The target was a DUF4258 domain-containing protein from Sporolactobacillus.

Target sequence: MCNFNKDDFVEFMQQGFGIIIDRSLVGEESIILYKDELDDKLISKQQKSKLPDRIIVHIFSYNEKSEWLAGILCDENTNVPLVLICIKDGNQIVEKPISP

Starting nanobody, numbered sequentially along the chain: QVQLVESGGGLVQAGGSLRLSCAASGSIFDKYSMGWYRQAPGKQRELVAAISLGGLTYYADSVKGRFTISRDNAKNTVYLQMNSLKPGDTAVYYCNLAEFNGVKFESYWGQGTQVTVSS

Backbone model:
Amino acid sequence: MCNFNKDDFVEFMQQGFGIIIDRSLVGEESIILYKDELDDKLISKQQKSKLPDRIIVHIFSYNEKSEWLAGILCDENTNVPLVLICIKDGNQIVEKPISP
Amino acid sequence: QVQLVESGGGLVQAGGSLRLSCAASGSIFDKYSMGWYRQAPGKQRELVAAISLGGLTYYADSVKGRFTISRDNAKNTVYLQMNSLKPGDTAVYYCNLAEFNGVKFESYWGQGTQVTVSS
């Protein structure tokens, strides 16, 4: 599916926010979409223009003290992670490319 | 709130076919994906097939060429045609409807339908 697994999410949360994750409480799901089906508020036009047409959105959820969502936009054909989006309590606080 | 109703599961001999249906009702999102997951006892739930509102399809490698997902957008219903069934396809199959936007993730699951493939 997407080459960004639960261990990568745990590391992102610890290094980015100092949060220790209980792995048993992490929700994990995937959505398959054309890039033009992405919500307009989810991703900037600049980043969207660089995406391939076929996208996997790999989603991690962690609801302890705060509502955390991480969406990893991956190339559906290669499974390469391309953009990381993080939402805290309904507010998008991170949108960054993922370097190879 | 969204409700999902699966049907079409059952017992079938290896090499046989089944067609699963999932009808969605309630407050349906504008941009969503629907799919089928399966879970065998003692195993993690796995994505089997998915289809976007625009018709983009995905298949797990283990089912490619045997399973076909389709949808009727007027009825908010997805179908999974399962051909050439193998005992390894035995699982509870769950319908899923989901959307991720810039604010929240919305995900809904059916109660599941059992598929049993006898050798």

All structures and binding effects described here were predicted by computation, and none was measured.

Mutant 1 introduced Leu53Tyr, Leu56Thr and Gly102Tyr into the starting binder. In CDR2, Leu53 grazed target Glu37, and Leu56 lay against target Ile32, Leu33, Tyr34 and Arg54. In CDR3, Gly102 skirted the target around Asp39 and Leu42. The result was probably a far worse binder. It could not be placed reliably on the target, so no contacts explained the loss. The starting design remained the current lead.

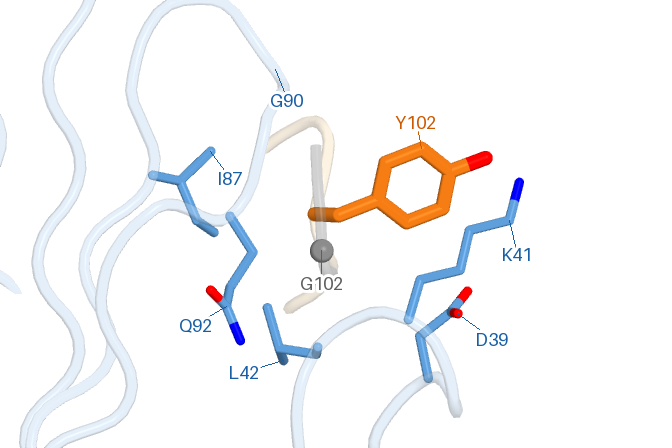
Gly102Tyr near target Asp39, Lys41 and Leu42, with the old residue gray, the new one orange and the target's residues blue. Dashes in these pictures mark polar contacts in a single prediction; only those that persist from model to model count as bonds in the text.

Mutant 2 paired Gly54Arg with Tyr58Arg in CDR2. The Gly54 backbone had hydrogen-bonded to target Glu37, and Tyr58 had touched target Met1 and Ile32. When both arginines went in, predicted affinity held about level, and neither was kept. Binder Arg54 formed a salt bridge with target Asp36, and Arg58 with target Glu76. The cost of stripping water from these charges may have offset their attraction.

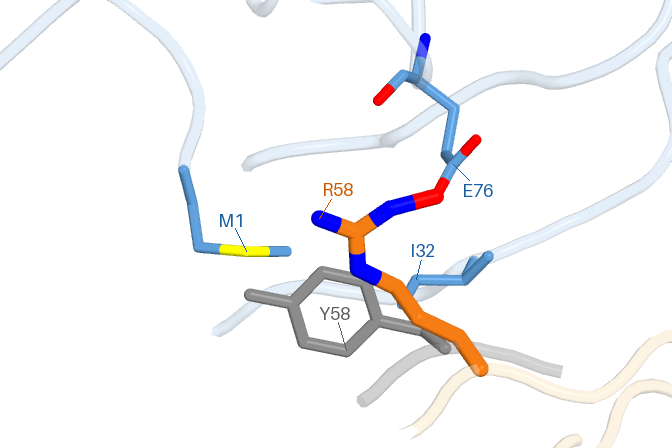
Tyr58Arg beside target Met1, Ile32 and Glu76.

Mutant 3 carried Leu56Gln, Tyr58Ile and Val103Pro. Leu56 and Tyr58 had shared target Ile32, while Val103 in CDR3 had rested on target Gly90. The mutations appeared to impair predicted binding severely and were dropped. No dependable model of the complex emerged, which left the cause open.

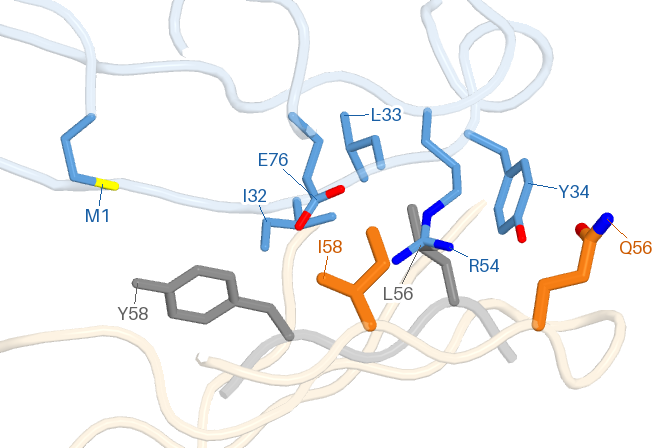
Leu56Gln and Tyr58Ile with target Met1, Ile32, Tyr34 and Arg54.

Mutant 4 combined Gly54Arg, at the backbone contact with target Glu37, and Glu99Arg, at a CDR3 acid lying close to target Asp39. With this pair, engagement was predicted to be enhanced, and the mutant became the current lead. Binder Arg54 kept the backbone bond and leaned on target Tyr34 and Glu37, and the Leu53 backbone also bonded to that glutamate. Arg99 found no stable partner. Relief of repulsion from target Asp39 plausibly helped, although Glu99Arg was not tested alone.

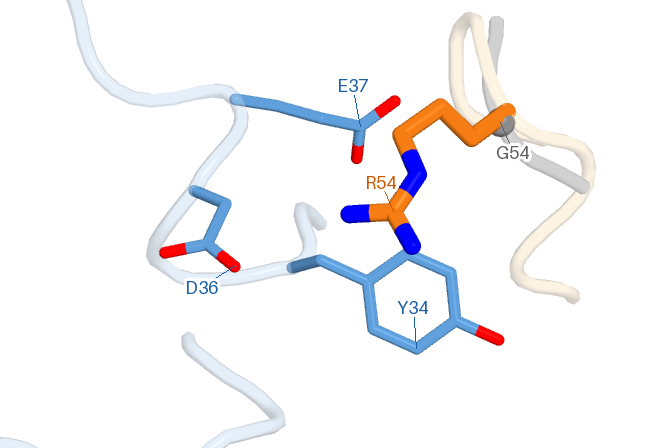
Gly54Arg beside target Tyr34, Asp36 and Glu37.

Mutant 5 tested Leu56Val and Phe100Glu. Leu56 had covered the patch around target Ile32 and Tyr34, and Phe100 had sat among target Leu42, Val57, Ile59, Gly71 and Ile87. The prediction was a much worse binder, which was set aside. Val56 retained most of its neighbors, but Glu100 left most of the hydrophobic cluster and lay near target Asp39, and the binder shifted. Lost nonpolar burial and charge repulsion probably outweighed a new hydrogen bond to that aspartate's backbone.

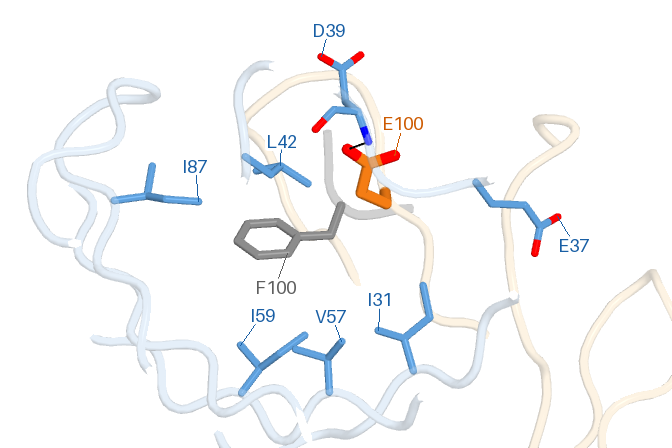
Phe100Glu with target Asp39, Leu42, Val57, Ile59 and Ile87.

Mutant 6 contained Leu53Arg, Phe100Ile and Val103Ala. Previously, the Leu53 backbone had bonded to target Glu37, Phe100 had occupied the hydrophobic cluster, and Val103 had met target Gly90. With these mutations in place, computed affinity rose, and all three entered the current lead. Arg53 made a salt bridge with target Glu37, Ile100 contacted target Ile31, Leu42 and Ile59, and Ala103 touched target Lys41 and Gly90. Binder Lys104 also paired with target Glu67. Better charge matching, with position 100 still hydrophobic, may have explained the gain.

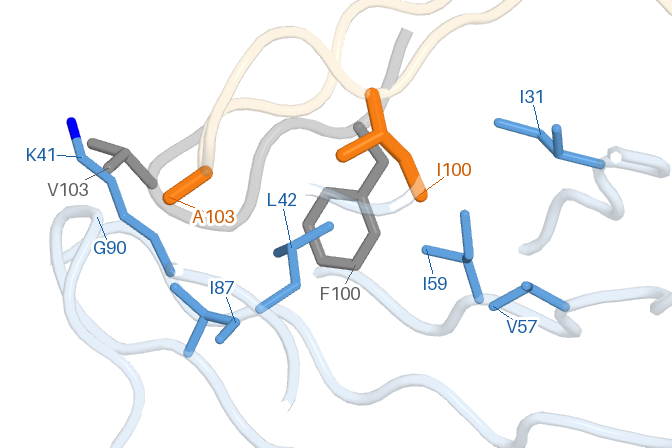
Phe100Ile and Val103Ala among target Ile31, Lys41, Leu42, Ile59 and Gly90.

Mutant 7 joined Ser33Val in CDR1 to Phe105Asn in CDR3. Ser33 had only brushed target Ile31 and Ile32, whereas Phe105 had pressed against target Glu29, Ile31, Ile59 and Leu69. The pair appeared to weaken modelled binding greatly and was not kept. Val33 gained nonpolar contacts, and Asn105 hydrogen-bonded to target Glu29 but lost Ile31. The binder's Lys104 salt bridge also disappeared. A small polar amide probably covered this largely hydrophobic surface poorly.

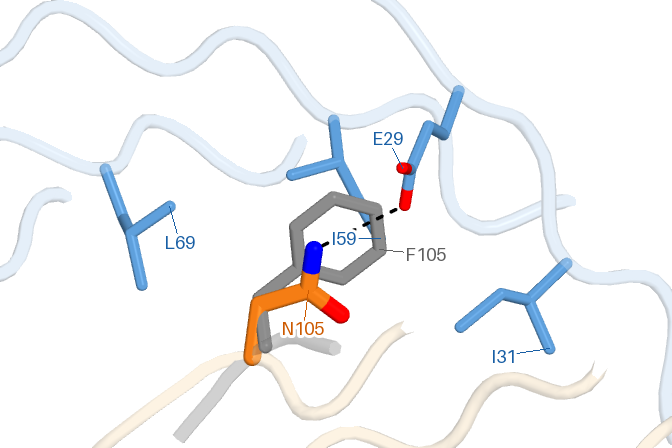
Phe105Asn against target Glu29, Ile31, Ile59 and Leu69.

Mutant 8 comprised Arg54Tyr, Leu56Phe and Gly102Pro. In the current lead, binder Arg54 formed salt bridges with target Asp36 and Glu37, Leu56 covered the target's Ile32 patch, and Gly102 lightly touched target Asp39 and Leu42. On taking these mutations, the binder was expected to engage far less well, so they were discarded. Its placement was too uncertain for the contacts to offer a reason.

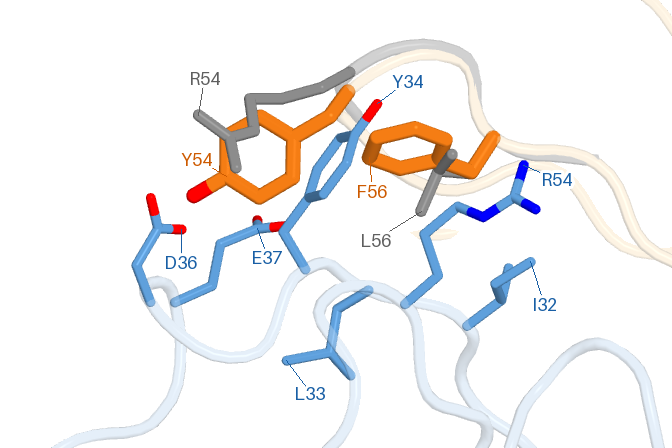
Leu56Phe and Arg54Tyr, overlaid on the earlier design's pose, near target Ile32, Tyr34, Asp36 and Glu37.

Mutant 9 brought together Met34Ala, Tyr58Arg and Phe105Leu. Met34 in CDR1 had made no lasting target contact, Tyr58 had rested on target Ile56, and Phe105 had spanned target Glu29, Ile31, Ile59 and Leu69. This was predicted to be a better binder and became the current lead. Arg58 lay along target Ile32 and Ile56, formed a salt bridge with Glu76, and hydrogen-bonded to Asn79 and the Glu76 backbone. Leu105 kept only target Ile59, and Ala34 stayed out of contact. The Arg58 network may have contributed, but the same mutation had appeared in neutral mutant 2, so its companions or the background probably mattered.

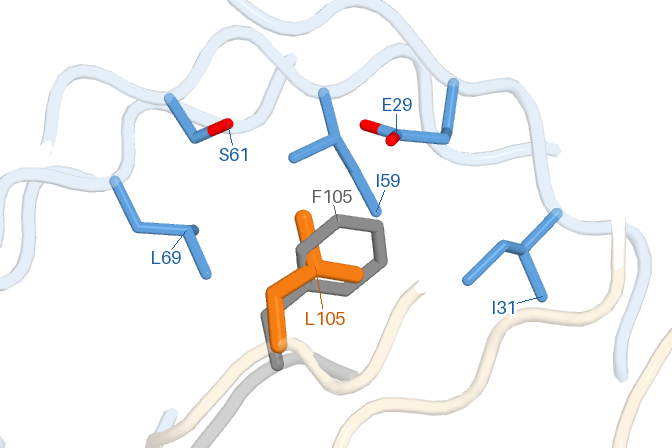
Phe105Leu with target Glu29, Ile31, Ile59 and Leu69.

Mutant 10 carried Arg54Ile, Ile100Val and Lys104Arg. Binder Arg54 had paired with target Asp36 and Glu37, Ile100 had touched target Ile31, Leu42 and Ile59, and Lys104 had only just reached target Glu67. When these went in, predicted affinity fell steeply, and the current lead stood. Ile54 kept only target Tyr34, and Val100 only target Leu42. Thinning both regions together probably cost more than the Arg104 salt bridge to target Glu67 returned.

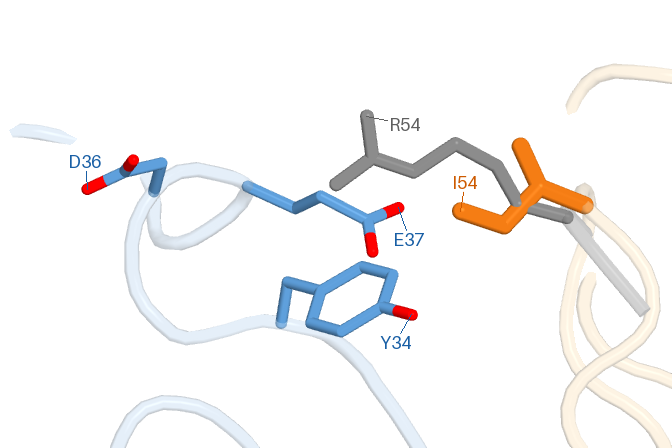
Arg54Ile beside target Tyr34, Asp36 and Glu37.

Mutant 11 tested Leu56Pro, Gly102Ala and Leu105Val. Leu56 had contacted target Ile32, Tyr34 and Arg54, Gly102 had grazed target Asp39 and Leu42, and Leu105 had met target Ile59. The set appeared to impair computed binding heavily and was dropped. Pro56 lost target Ile32, and binder Trp109 lost its hydrogen bond to target Glu29. Since the Ala102 backbone bonded to target Asp39 and Val105 added target Leu69, the proline, which also constrains the backbone, was a plausible but unproven cause.

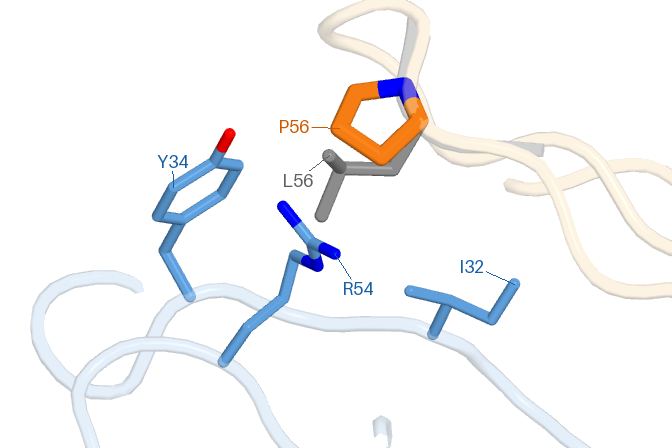
Leu56Pro against target Ile32, Tyr34 and Arg54.

Mutant 12 paired Ser33Arg, at the fringe of target Ile31 and Ile32, with Leu105Glu, at the contact with target Ile59. With both, engagement was predicted to be badly impaired, and neither was retained. Arg33 formed a salt bridge with target Glu29, but Glu105 lost its hydrophobic contact and sat near that same acid. The binder shifted, and its framework Tyr37 lost a hydrogen bond to the target Ser30 backbone. An acid at position 105 probably suited neither the nonpolar surface nor the nearby charge.

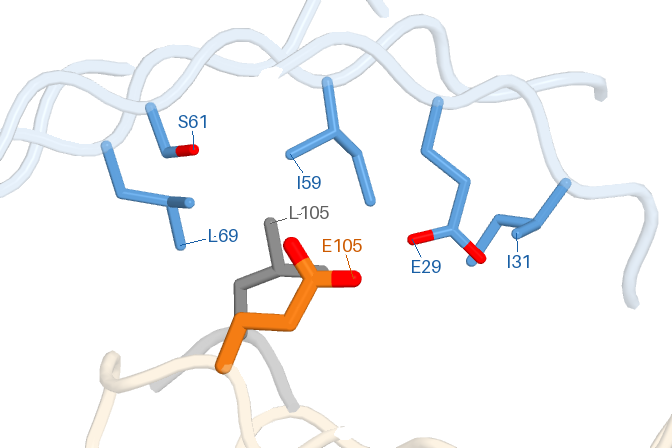
Leu105Glu near target Glu29, Ile31, Ile59 and Leu69.

Mutant 13 combined Ser33Val, Leu56Phe and Gly102Val. Leu56 had sat on target Ile32, Tyr34 and Arg54, while Ser33 and Gly102 had made only glancing contacts. The model indicated a far worse binder, and the current lead stayed. All three new side chains gained contacts, with Phe56 reaching target Leu33 and Glu76. However, binder Ser107 lost its packing against target Glu29, and Trp109 its hydrogen bond there. Added bulk may have disturbed the fit elsewhere, though the local contacts did not explain the drop.

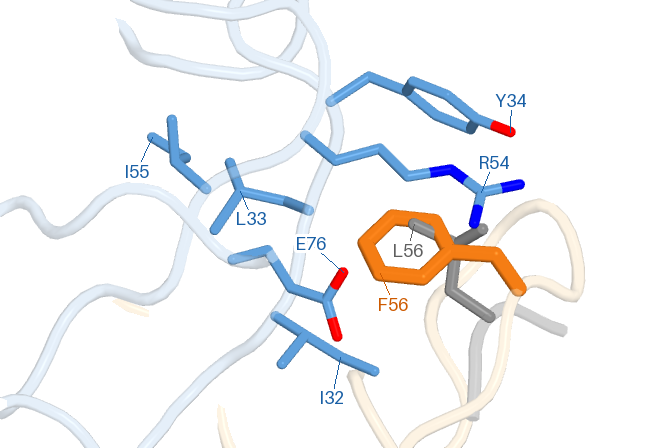
Leu56Phe among target Ile32, Leu33, Tyr34, Arg54 and Glu76.

Mutant 14 contained Arg58Gln, Ala98Val and Gly102Trp. Arg58 had bonded to target Glu76 and Asn79, Ala98 in CDR3 had touched target Ile31, and Gly102 had skirted target Asp39 and Leu42. Once these were introduced, predicted affinity held roughly steady, leaving the current lead unchanged. Gln58 kept target Ile32 and Ile56 and hydrogen-bonded to Ser30. Val98 added target Glu29, and Trp102 lay on target Lys41 and Leu42. These contacts may have balanced the lost salt bridge, and position 102 evidently had room for a large residue here.

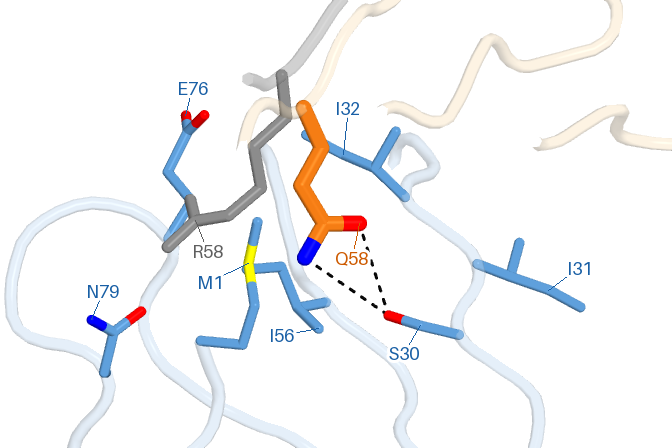
Arg58Gln with target Ser30, Ile32, Ile56, Glu76 and Asn79.

Mutant 15 introduced Arg54Met, Gly102Leu and Lys104Tyr. Binder Arg54 had bridged target Asp36 and Glu37, while Gly102 had scarcely reached target Asp39 and Leu42, and Lys104 target Glu67. The mutations appeared to reduce predicted binding sharply and were discarded. Met54 stayed against target Tyr34 and Glu37 without salt bridges, Leu102 met target Lys41, and Tyr104 grazed target Leu69. Removing two positive charges near acidic target residues was a possible reason.

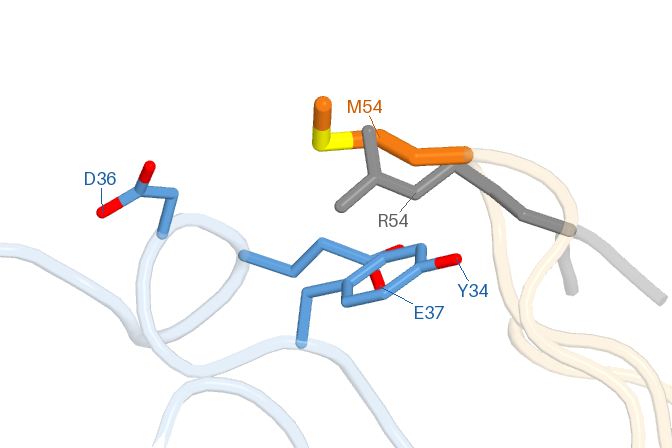
Arg54Met beside target Tyr34, Asp36 and Glu37.

Mutant 16 comprised Arg54His, Arg58Lys and Ile100Met. Binder Arg54 had paired with target Asp36 and Glu37, and Arg58 with target Glu76, while Ile100 had contacted target Ile31, Leu42 and Ile59. With these mutations, engagement was expected to be preserved, and the current lead remained. His54 touched only target Tyr34, Lys58 kept the hydrogen bonds at its site, and Met100 lay on target Leu42, Ile59 and Leu69. The arginines' salt bridges thus seemed dispensable here, perhaps because methionine suited the hydrophobic cluster.

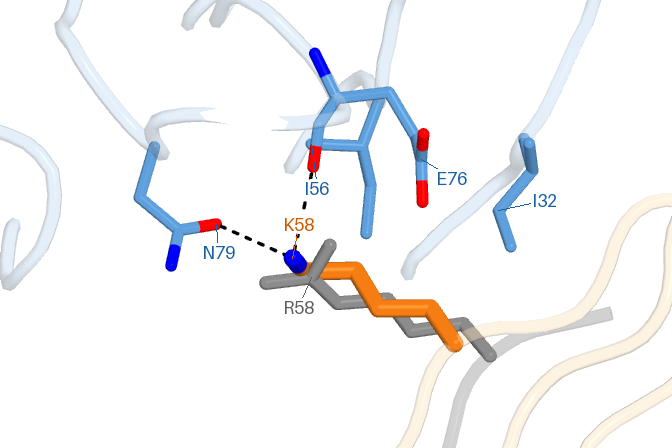
Arg58Lys with target Ile32, Ile56, Glu76 and Asn79.

Mutant 17 carried Arg53Ser, Ala98Leu and Ser107Ala. Arg53 had paired with target Glu37, Ala98 had touched target Ile31, and Ser107 in CDR3 had hydrogen-bonded to target Glu29. It was predicted to be a worse binder and was set aside. Ser53 and Ala107 hardly reached the former partners, and binder Ile100 lost target Ile59. The missing polar interactions probably outweighed the contact that Leu98 added with target Glu29.

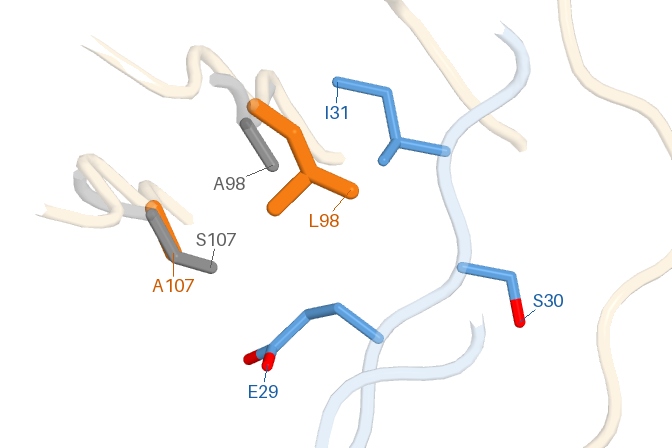
Ala98Leu and Ser107Ala along target Glu29, Ser30 and Ile31.

Mutant 18 tested Ser52Thr, Gly102Ser and Ser107Ile. Ser52 in CDR2 had rested on target Ile32, Gly102 had brushed target Asp39 and Leu42, and Ser107 had bonded to target Glu29. When these entered the binder, computed affinity fell a long way, and they were dropped. Isoleucine could not have supplied the Ser107 side-chain hydrogen bond, but without a trustworthy bound structure that explanation remained a guess.

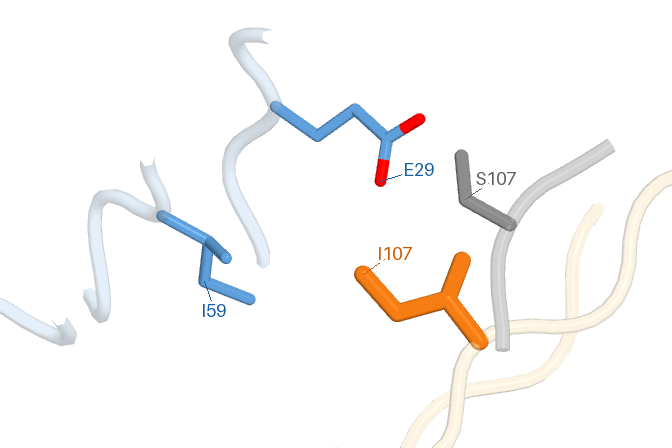
Ser107Ile near target Glu29 and Ile59.

Mutant 19 combined Arg54Tyr, Leu56Tyr and Ile100Pro. Binder Arg54 had engaged target Asp36 and Glu37, Leu56 the target's Ile32 patch, and Ile100 the hydrophobic cluster. The combination appeared to impair predicted binding and was not adopted. Tyr56 gained a hydrogen bond to the target Leu33 backbone, but Pro100 touched only that leucine, and binder positions 53 and 54 lost their salt bridges. Vacating the cluster while losing these charge pairs probably accounted for the decline.

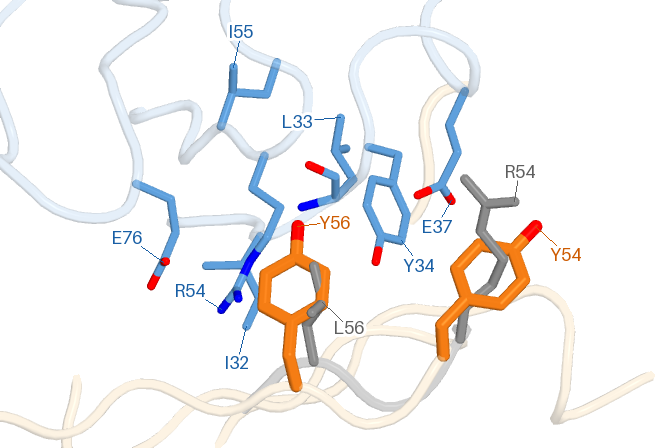
Leu56Tyr and Arg54Tyr with target Ile32, Leu33, Tyr34 and Glu37.

The best design overall was mutant 9, which carried Met34Ala, Leu53Arg, Gly54Arg, Tyr58Arg, Glu99Arg, Phe100Ile, Val103Ala and Phe105Leu. It was predicted to bind far better than the starting nanobody, and its interface was modelled with confidence.

Final sequence: QVQLVESGGGLVQAGGSLRLSCAASGSIFDKYSAGWYRQAPGKQRELVAAISRRGLTRYADSVKGRFTISRDNAKNTVYLQMNSLKPGDTAVYYCNLARINGAKLESYWGQGTQVTVSS

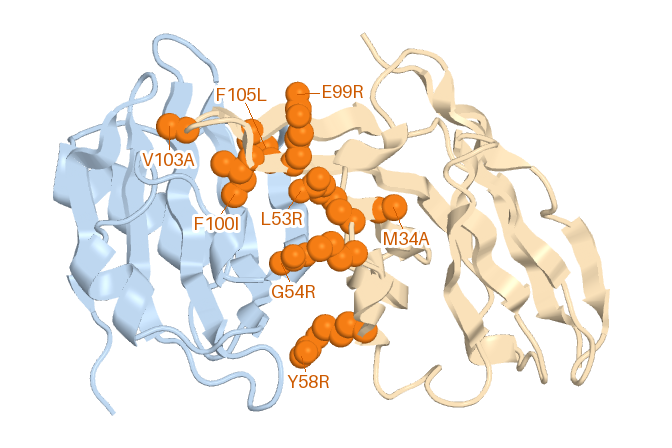
The whole final complex, with the target pale blue, the binder pale orange and the side chains that differ from the start as orange spheres.

The predictions favored a binder that covered the target's hydrophobic strands and brought positive charge to the surrounding acids. The nonpolar contacts came chiefly from binder Leu56 on target Ile32 and Tyr34, from isoleucine or methionine at position 100 on target Leu42 and Ile59, and from leucine or phenylalanine at position 105 on target Ile59. Binder Ala50, Ser52 and Ala98 added close contacts along target Ile31 and Ile32.

Arginines at binder positions 53, 54 and 58 faced target Asp36, Glu37 and Glu76, although neutral combinations accommodated histidine at 54 and lysine or glutamine at 58. Hydrogen bonds from binder Tyr37, Ser107 and Trp109 held the target strand at Glu29 and Ser30.

The predictions disfavored acids at binder positions 99, 100 and 105, valine or proline at 100, asparagine or valine at 105, and loss of the Ser107 hydroxyl. Every mutant that replaced Leu56 also fared worse, even when it gained contacts. Because the mutations always came in groups, each of these preferences remained an inference from combinations.